Editing a nanobody against a bacterial gamma-butyrobetaine hydroxylase-like domain

The surface covered by this nanobody consisted mostly of strands and neighbouring loops, with exposed backbone among aromatic, aliphatic and polar side chains. It belonged to a bacterial gamma-butyrobetaine hydroxylase-like N-terminal domain-containing protein. All structures and binding effects described here were computed, and none was measured.

Target sequence: MTENNFALFPNSLKKQGDDSLFIDWNDGHQGILGWKHLRGNCPCATCRDERDKPANPFHILKPSELVQPAPTSLVPVGHYAYRIVWNDGHDSGIYTLESLRALCQCQECIAKKTTT

Starting nanobody sequence: QVKLEESGGGLVQAGGSLRLSCAASGRTFDINRDGWFRQTPGKERELVAAINLPGGPTHYADSVKGRFTISRDNAKSTVYLQMNSLKPEDTAVYYCAAYIVLENRDYWGPGTQVTVSS

Co-folded model of the target and the binder:
Amino acid sequence: MTENNFALFPNSLKKQGDDSLFIDWNDGHQGILGWKHLRGNCPCATCRDERDKPANPFHILKPSELVQPAPTSLVPVGHYAYRIVWNDGHDSGIYTLESLRALCQCQECIAKKTTT
Amino acid sequence: QVKLEESGGGLVQAGGSLRLSCAASGRTFDINRDGWFRQTPGKERELVAAINLPGGPTHYADSVKGRFTISRDNAKSTVYLQMNSLKPEDTAVYYCAAYIVLENRDYWGPGTQVTVSS
Repeated sequence: MTENNFALFPNSLKKQGDDSLFIDWNDGHQGILGWKHLRGNCPCATCRDERDKPANPFHILKPSELVQPAPTSLVPVGHYAYRIVWNDGHDSGIYTLESLRALCQCQECIAKKTTT
Repeated sequence: QVKLEESGGGLVQAGGSLRLSCAASGRTFDINRDGWFRQTPGKERELVAAINLPGGPTHYADSVKGRFTISRDNAKSTVYLQMNSLKPEDTAVYYCAAYIVLENRDYWGPGTQVTVSS
């Protein structure tokens, strides 16, 4: 990734309720990310491959797919990312700070998606 | 479920140096921020230094800037405070703290005494 004049960095993180991660970014943006949204956008190769497959209308949900995603661990990785360990046992996703910023679901970010 | 234990405190002459260590055990993978605080009798506990993870920025109280350095060995889950050019005013009980995002909670060590003599 090309580095800009400001290295993007969270000033703070906190759990927001049971379903979201709040991030106060160093550029002043206050982000919120749902755990379900983060799990669905896991960047690991397996999850990317699954998202690229054609939809299967006959898919039978596995027991693990019926459980609401929740993190069990949020592990800092190097200087640039977090690894999230999920309650379904999945732990192979490394979320860069830039990808977390891109996945933001705050009201401002949602409005941008819906007002074009 | 993180346990913190400080070490490295003691008596040192003014102008000397000490290195404090804070070893974390338990669910140490989840530590998001570490800090050192100090307290003298009759005063509120004050922040001395903090380091954010991953590999994040450091922050120092003005009274220690240029003299103290916080660092972290991630493999050992251990945080250090290198204290140089110590002054009698640095005499205090030093506490380490760790913040865990998913618990929304700080954990504290029991503290270690640092005494700087004239």

Numbering runs sequentially along each chain, with no antibody scheme. Every edit was in the binder, and each mutant was built on the best design so far and compared with it.

Put simply, Gly55Ser left the binder predicted to stick about as tightly as before. In CDR2, Gly55 had hydrogen bonded through its backbone to the target's Gly78 and His79. Serine gave up those bonds and touched the target's Phe9, while binder Pro54 gained a backbone bond to His79 and binder Asn52 lost Phe9. The exchanges probably cancelled out, and the starting design stayed.

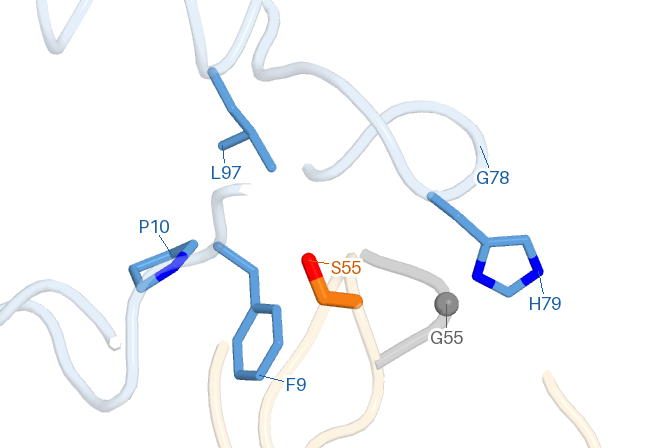
Gly55Ser near target Phe9, Gly78 and His79, with the old side chain gray, the new one orange and target residues blue. Here and below, any dashes link polar atoms that lie close in one sampled model; the discussion ignores those that don't recur across predictions.

Relative to the starting design, Val101Ile with Asn104Gly gave a roughly equivalent predicted binder. In CDR3, isoleucine lay against the target's Leu13, Lys14 and Leu74 just as valine had, so its extra carbon reached no new partner. Neither asparagine nor glycine at 104 made a lasting target contact. Neither edit was kept.

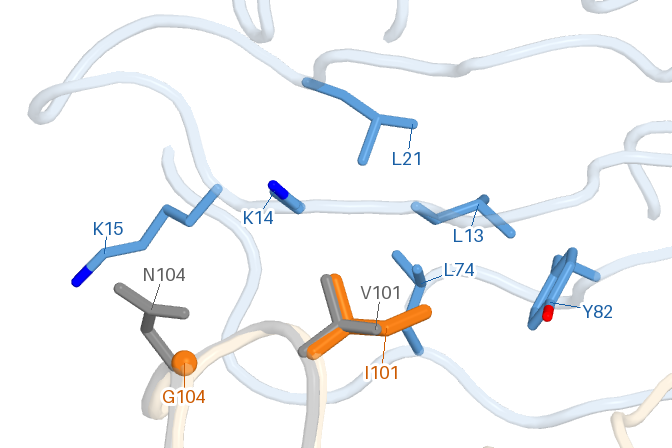
Val101Ile and Asn104Gly near target Leu13, Lys14, Lys15 and Leu74.

The Pro54Asn and Leu102Ile mutant was predicted to engage the target less strongly than the starting design, and was dropped. Pro54 had rested against the target's Pro76, His79 and Tyr82, while Leu102 in CDR3 had nestled among Trp35 and Pro71 through Leu74. The mutant could not be placed reliably. Losing proline's rigid ring or moving leucine's branch closer to the backbone could each have spoiled the fit.

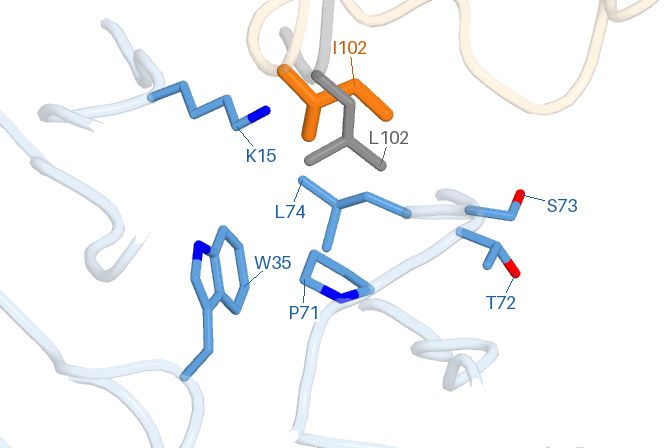
Leu102Ile, laid onto the earlier pose, near target Trp35 and Pro71 through Leu74.

With Asn32Ile introduced, what we saw was far tighter predicted binding. This CDR1 asparagine had hydrogen bonded to the target's Tyr82, whereas isoleucine settled against Leu13 and Pro76. Binder Pro54 also reached the target's Tyr80, and binder Asn104 now lay against Lys15 and bonded to its backbone. Covering that nonpolar patch was apparently worth more than the old hydrogen bond. This became the best design so far.

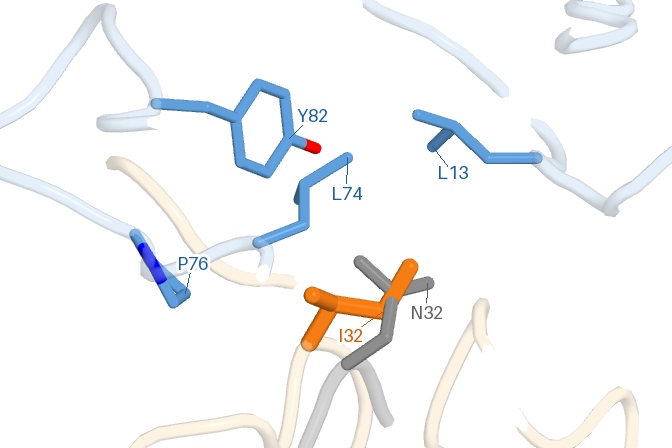
Asn32Ile near target Leu13, Pro76 and Tyr82.

Put simply, Pro57Ala with Tyr99Phe made the binder stick far less tightly in the prediction. Pro57 in CDR2 had touched the target's Phe9, and Tyr99 in CDR3 had hydrogen bonded to the backbone of Leu13. No dependable binding position emerged. Phenylalanine lacks tyrosine's hydroxyl and alanine offers less surface than proline, so either edit could have contributed. Both were discarded.

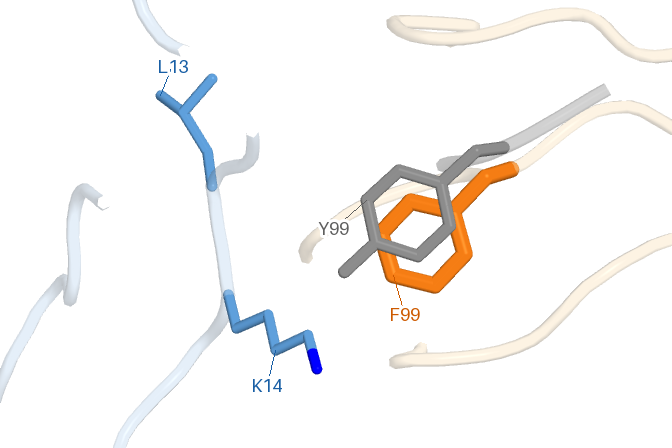
Tyr99Phe near target Leu13 and Lys14.

Relative to the best design so far, Leu53Trp made a far poorer predicted binder. Leu53 in CDR2 had leaned on the target's Pro76, with its backbone bonded to Tyr82. The mutant's placement was uncertain, so no new contacts could be trusted. The bulky ring may have been hard to accommodate in this version of the loop, and leucine stayed.

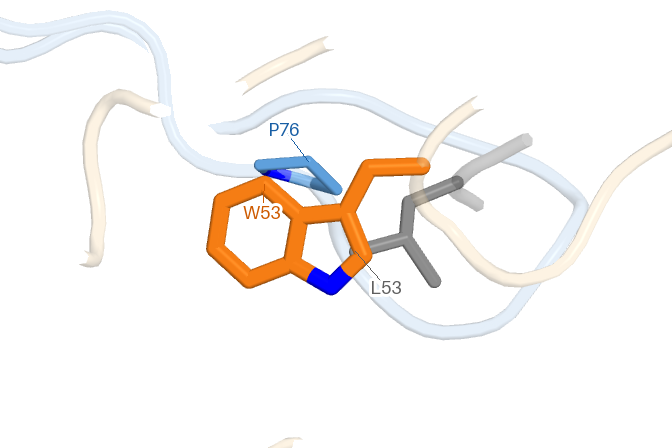
Leu53Trp beside target Pro76.

The Asp30Ser and Tyr99Phe mutant engaged the target far less strongly in the model than the best design so far. Asp30 in CDR1 had touched and hydrogen bonded to the target's Ser73. Serine is shorter and uncharged, and phenylalanine again lacked the hydroxyl presumably bonding to Leu13. The mutant had no well-defined pose and was set aside. Suspicion of Tyr99Phe grew, although it was never tested alone.

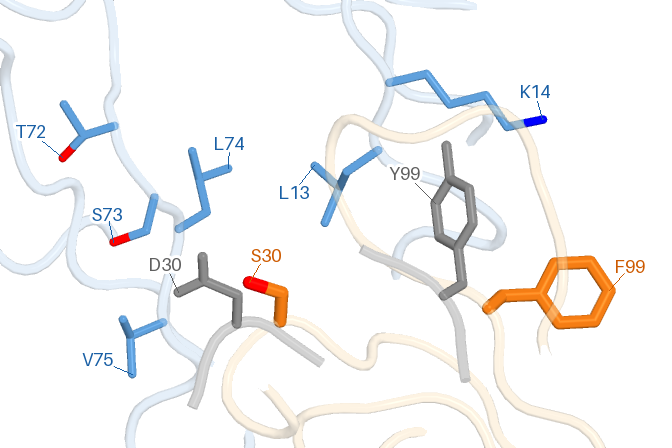
Asp30Ser and Tyr99Phe near target Leu13, Ser73 and Leu74.

When Ile32Met and Asn104Glu went in, we saw far looser predicted binding. Methionine touched the target's Tyr82 in place of isoleucine's partners, Leu13 and Pro76. Glutamate still lay against the target's Lys15 but lost asparagine's bond to its backbone. Being nonpolar at 32 and offering an opposite charge to the lysine were not enough together, perhaps because shape and hydrogen bonding mattered more. Neither edit was kept.

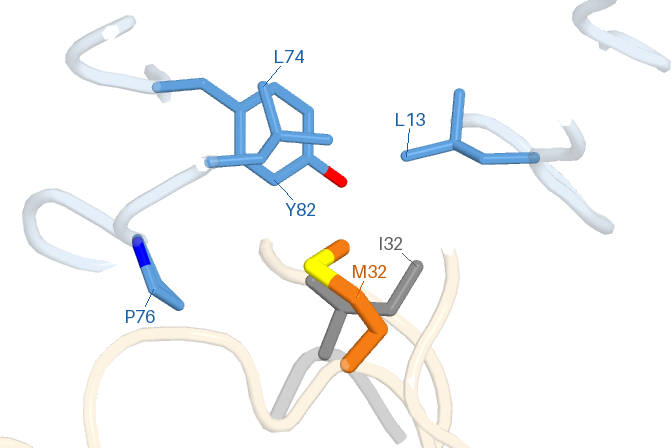
Ile32Met near target Leu13, Pro76 and Tyr82.

Put simply, Leu53Trp with Pro57Arg was predicted to make the binder stick more tightly. Tryptophan kept leucine's contact with the target's Pro76 and the backbone bond to Tyr82, while arginine took over proline's contact with Phe9. Since Leu53Trp alone had fared badly, Pro57Arg made the difference in its presence. The unchanged partners did not explain why. Arginine can lie favourably against an aromatic ring, and removing proline may have let the loop accommodate tryptophan. Both edits were carried forward.

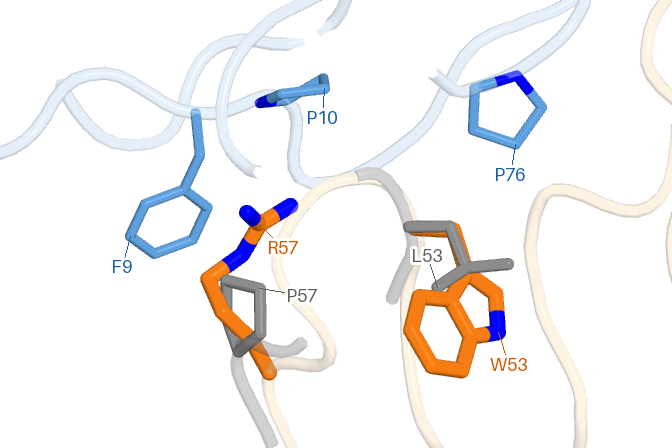
Leu53Trp and Pro57Arg near target Phe9, Pro10 and Pro76.

Relative to that new best design, Pro54Glu with Asn104Val gave a far poorer predicted binder. Pro54 had been seated among the target's Pro76 and His79 through Tyr82, a ring-rich site that probably suited a carboxylate poorly. Valine also lacked the amide of Asn104, which had bonded to the target's Lys15 backbone. No trustworthy complex was found, and the pair was dropped.

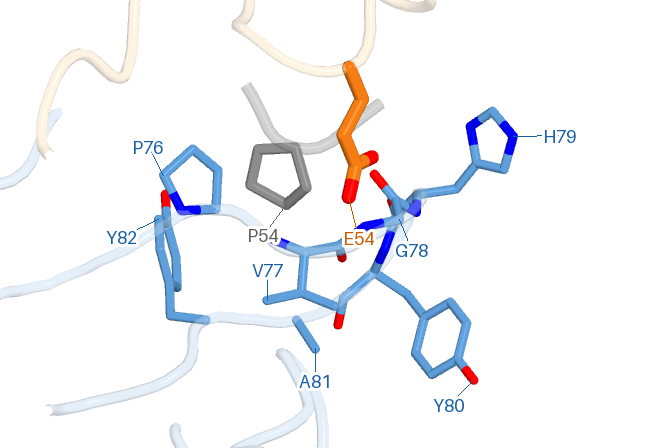
Pro54Glu, laid onto the earlier pose, near target Pro76 and His79 through Tyr82.

The Pro54Leu and Leu102Val mutant was modelled as engaging the target far less strongly than the best design so far. Its position on the target was unresolved. Leucine at 54 remained nonpolar but lacked proline's compact ring, while the shorter valine at 102 may have underfilled the site by the target's Trp35 and Leu74. Both were discarded.

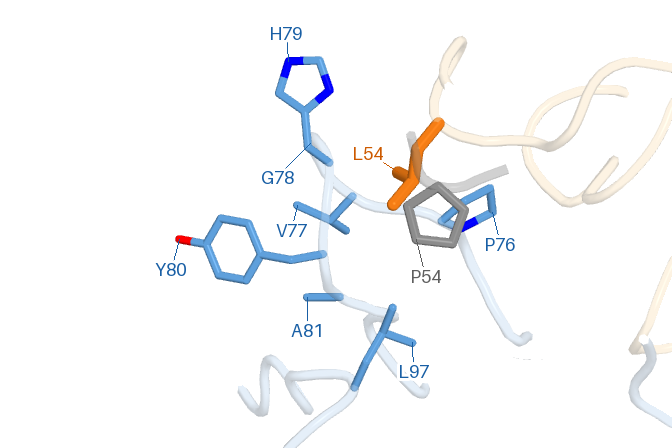
Pro54Leu, laid onto the earlier pose, near target Pro76, His79 and Tyr80.

Introducing Pro54Val with Arg57Leu gave far looser predicted binding. Valine is close to proline in size but does not lock the backbone, and leucine removed the long, charged side chain that had met the target's Phe9. Without a credible pose, the two effects could not be separated, and neither edit was retained.

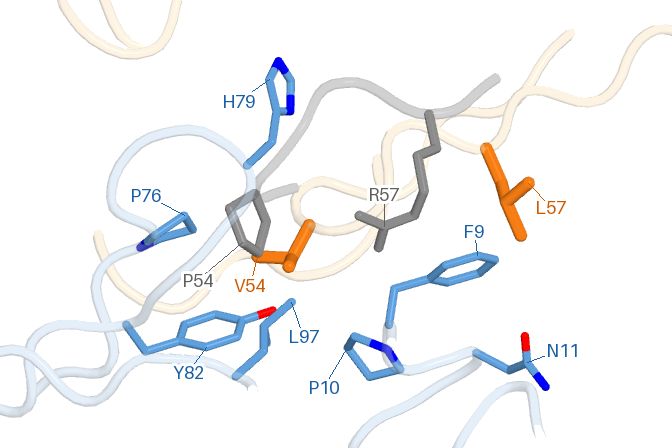
Pro54Val and Arg57Leu near target Phe9, Pro76, His79 and Tyr82.

Put simply, Arg27Asn with Gly55Glu left the binder predicted to stick far less tightly. Arg27 in CDR1 had bonded to the backbone of the target's Thr72, which the shorter asparagine might not reach. Gly55 by then only grazed the target's Gly78 and His79. Serine had been tolerated there earlier, but glutamate added more bulk and a charge. The mutant could not be positioned with confidence and was dropped.

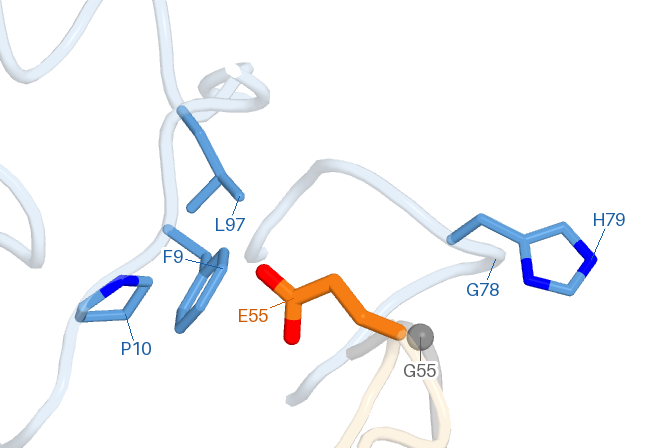
Gly55Glu, laid onto the earlier pose, near target Phe9, Gly78 and His79.

Relative to the best design so far, Pro54Lys with Arg57Asn produced a far poorer predicted binder. The binding arrangement was again uncertain. Lysine put a flexible, charged chain where proline had met the target's His79, Tyr80 and Tyr82, and asparagine probably offered Phe9 less surface than arginine had. The pair was not kept.

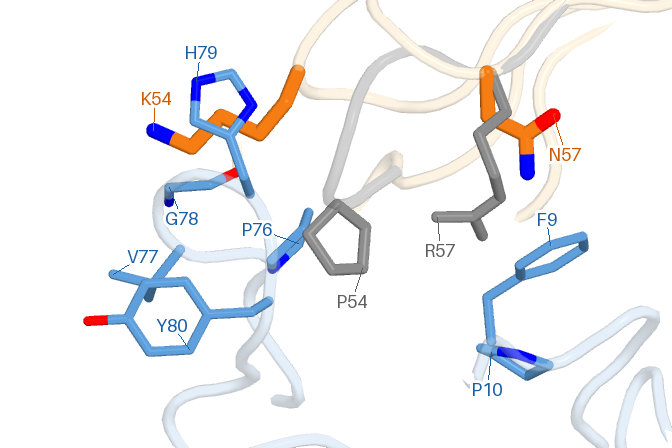
Pro54Lys and Arg57Asn, laid onto the earlier pose, near target Phe9, Pro76, His79 and Tyr80.

The Phe29Leu and Asn52Ile mutant was predicted to engage the target more strongly than the best design so far. In CDR1, leucine kept phenylalanine's contact with the target's Val75. In CDR2, Asn52 no longer had a stable partner, and isoleucine just brushed the target's Pro10 and Asn11. Binder Pro54 gained the target's Leu97, and binder Val101 regained Leu74. The benefit may have come from the loops settling more snugly, though neither edit could be credited alone. Both were carried forward.

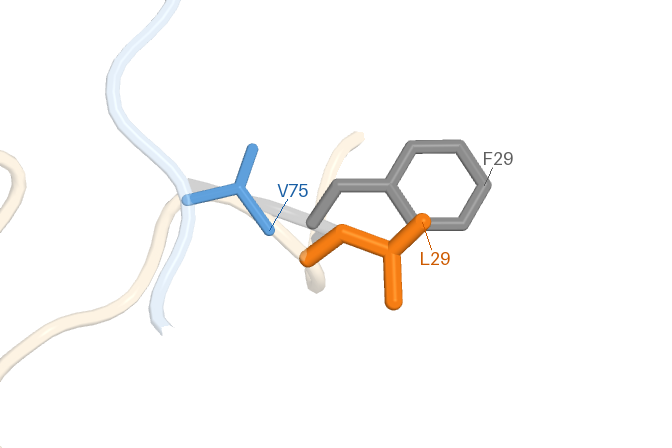
Phe29Leu beside target Val75.

With Arg27Leu and Arg57Ile introduced, we saw far looser predicted binding. Leucine's side chain could not replace the bond from Arg27 to the target's Thr72 backbone, and isoleucine may have matched Phe9 less well than arginine. No reliable pose showed which mattered more, so both arginines stayed.

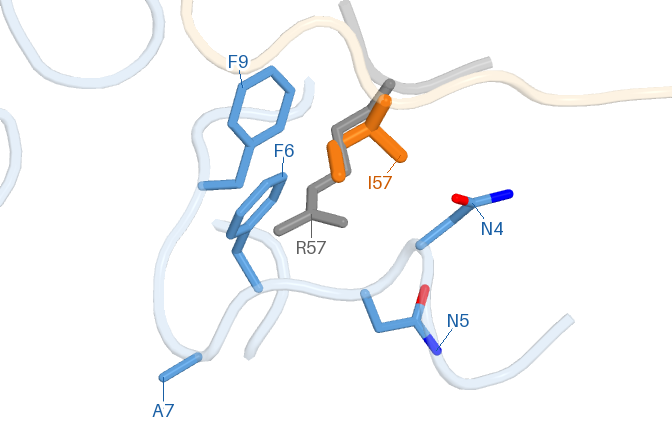
Arg57Ile near target Phe6, Ala7 and Phe9.

The overall best design carried Phe29Leu, Asn32Ile, Asn52Ile, Leu53Trp and Pro57Arg. It was predicted to bind far better than the start, with a confidently modelled interface.

Final nanobody sequence: QVKLEESGGGLVQAGGSLRLSCAASGRTLDIIRDGWFRQTPGKERELVAAIIWPGGRTHYADSVKGRFTISRDNAKSTVYLQMNSLKPEDTAVYYCAAYIVLENRDYWGPGTQVTVSS

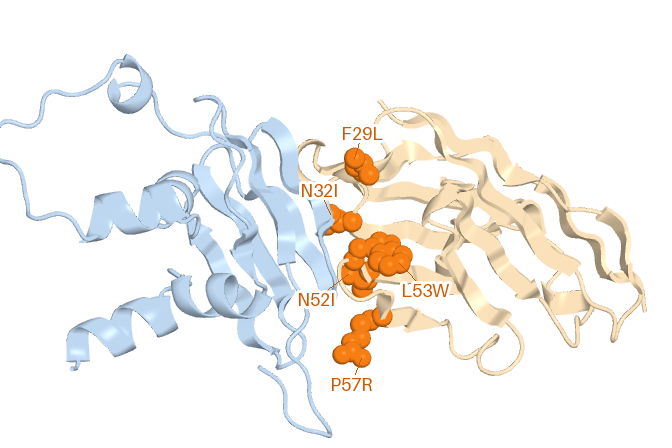
The final complex, with the target pale blue, the binder pale orange and side chains that differ from the start as orange spheres.

For this target, the predictions favoured a well-fitted nonpolar centre. Binder Ile32, the clearest single gain, covered the target's Leu13, Pro76 and Tyr82. Binder Pro54 sat among Pro76, His79 through Tyr82 and Leu97, and binder Leu102 lay among Lys15, Trp35 and Pro71 through Leu74. Aliphatic side chains suited binder position 29 against Val75 and position 101 against Leu13, Lys14 and Leu74, with isoleucine also accepted at 52. Tryptophan at 53, against Pro76, was favoured only alongside Arg57, against Phe9.

Around that centre, the predictions favoured keeping hydrogen bonds from binder Arg27, Tyr99 and Asn104 to the target backbone at Thr72, Leu13 and Lys15 respectively, and from binder Asp30 to Ser73, along with a small residue at 55. They argued against replacing Pro54, Leu102 or either interface arginine, and against removing the Tyr99 hydroxyl. Those warnings all came from paired edits, so each position's individual share remained uncertain.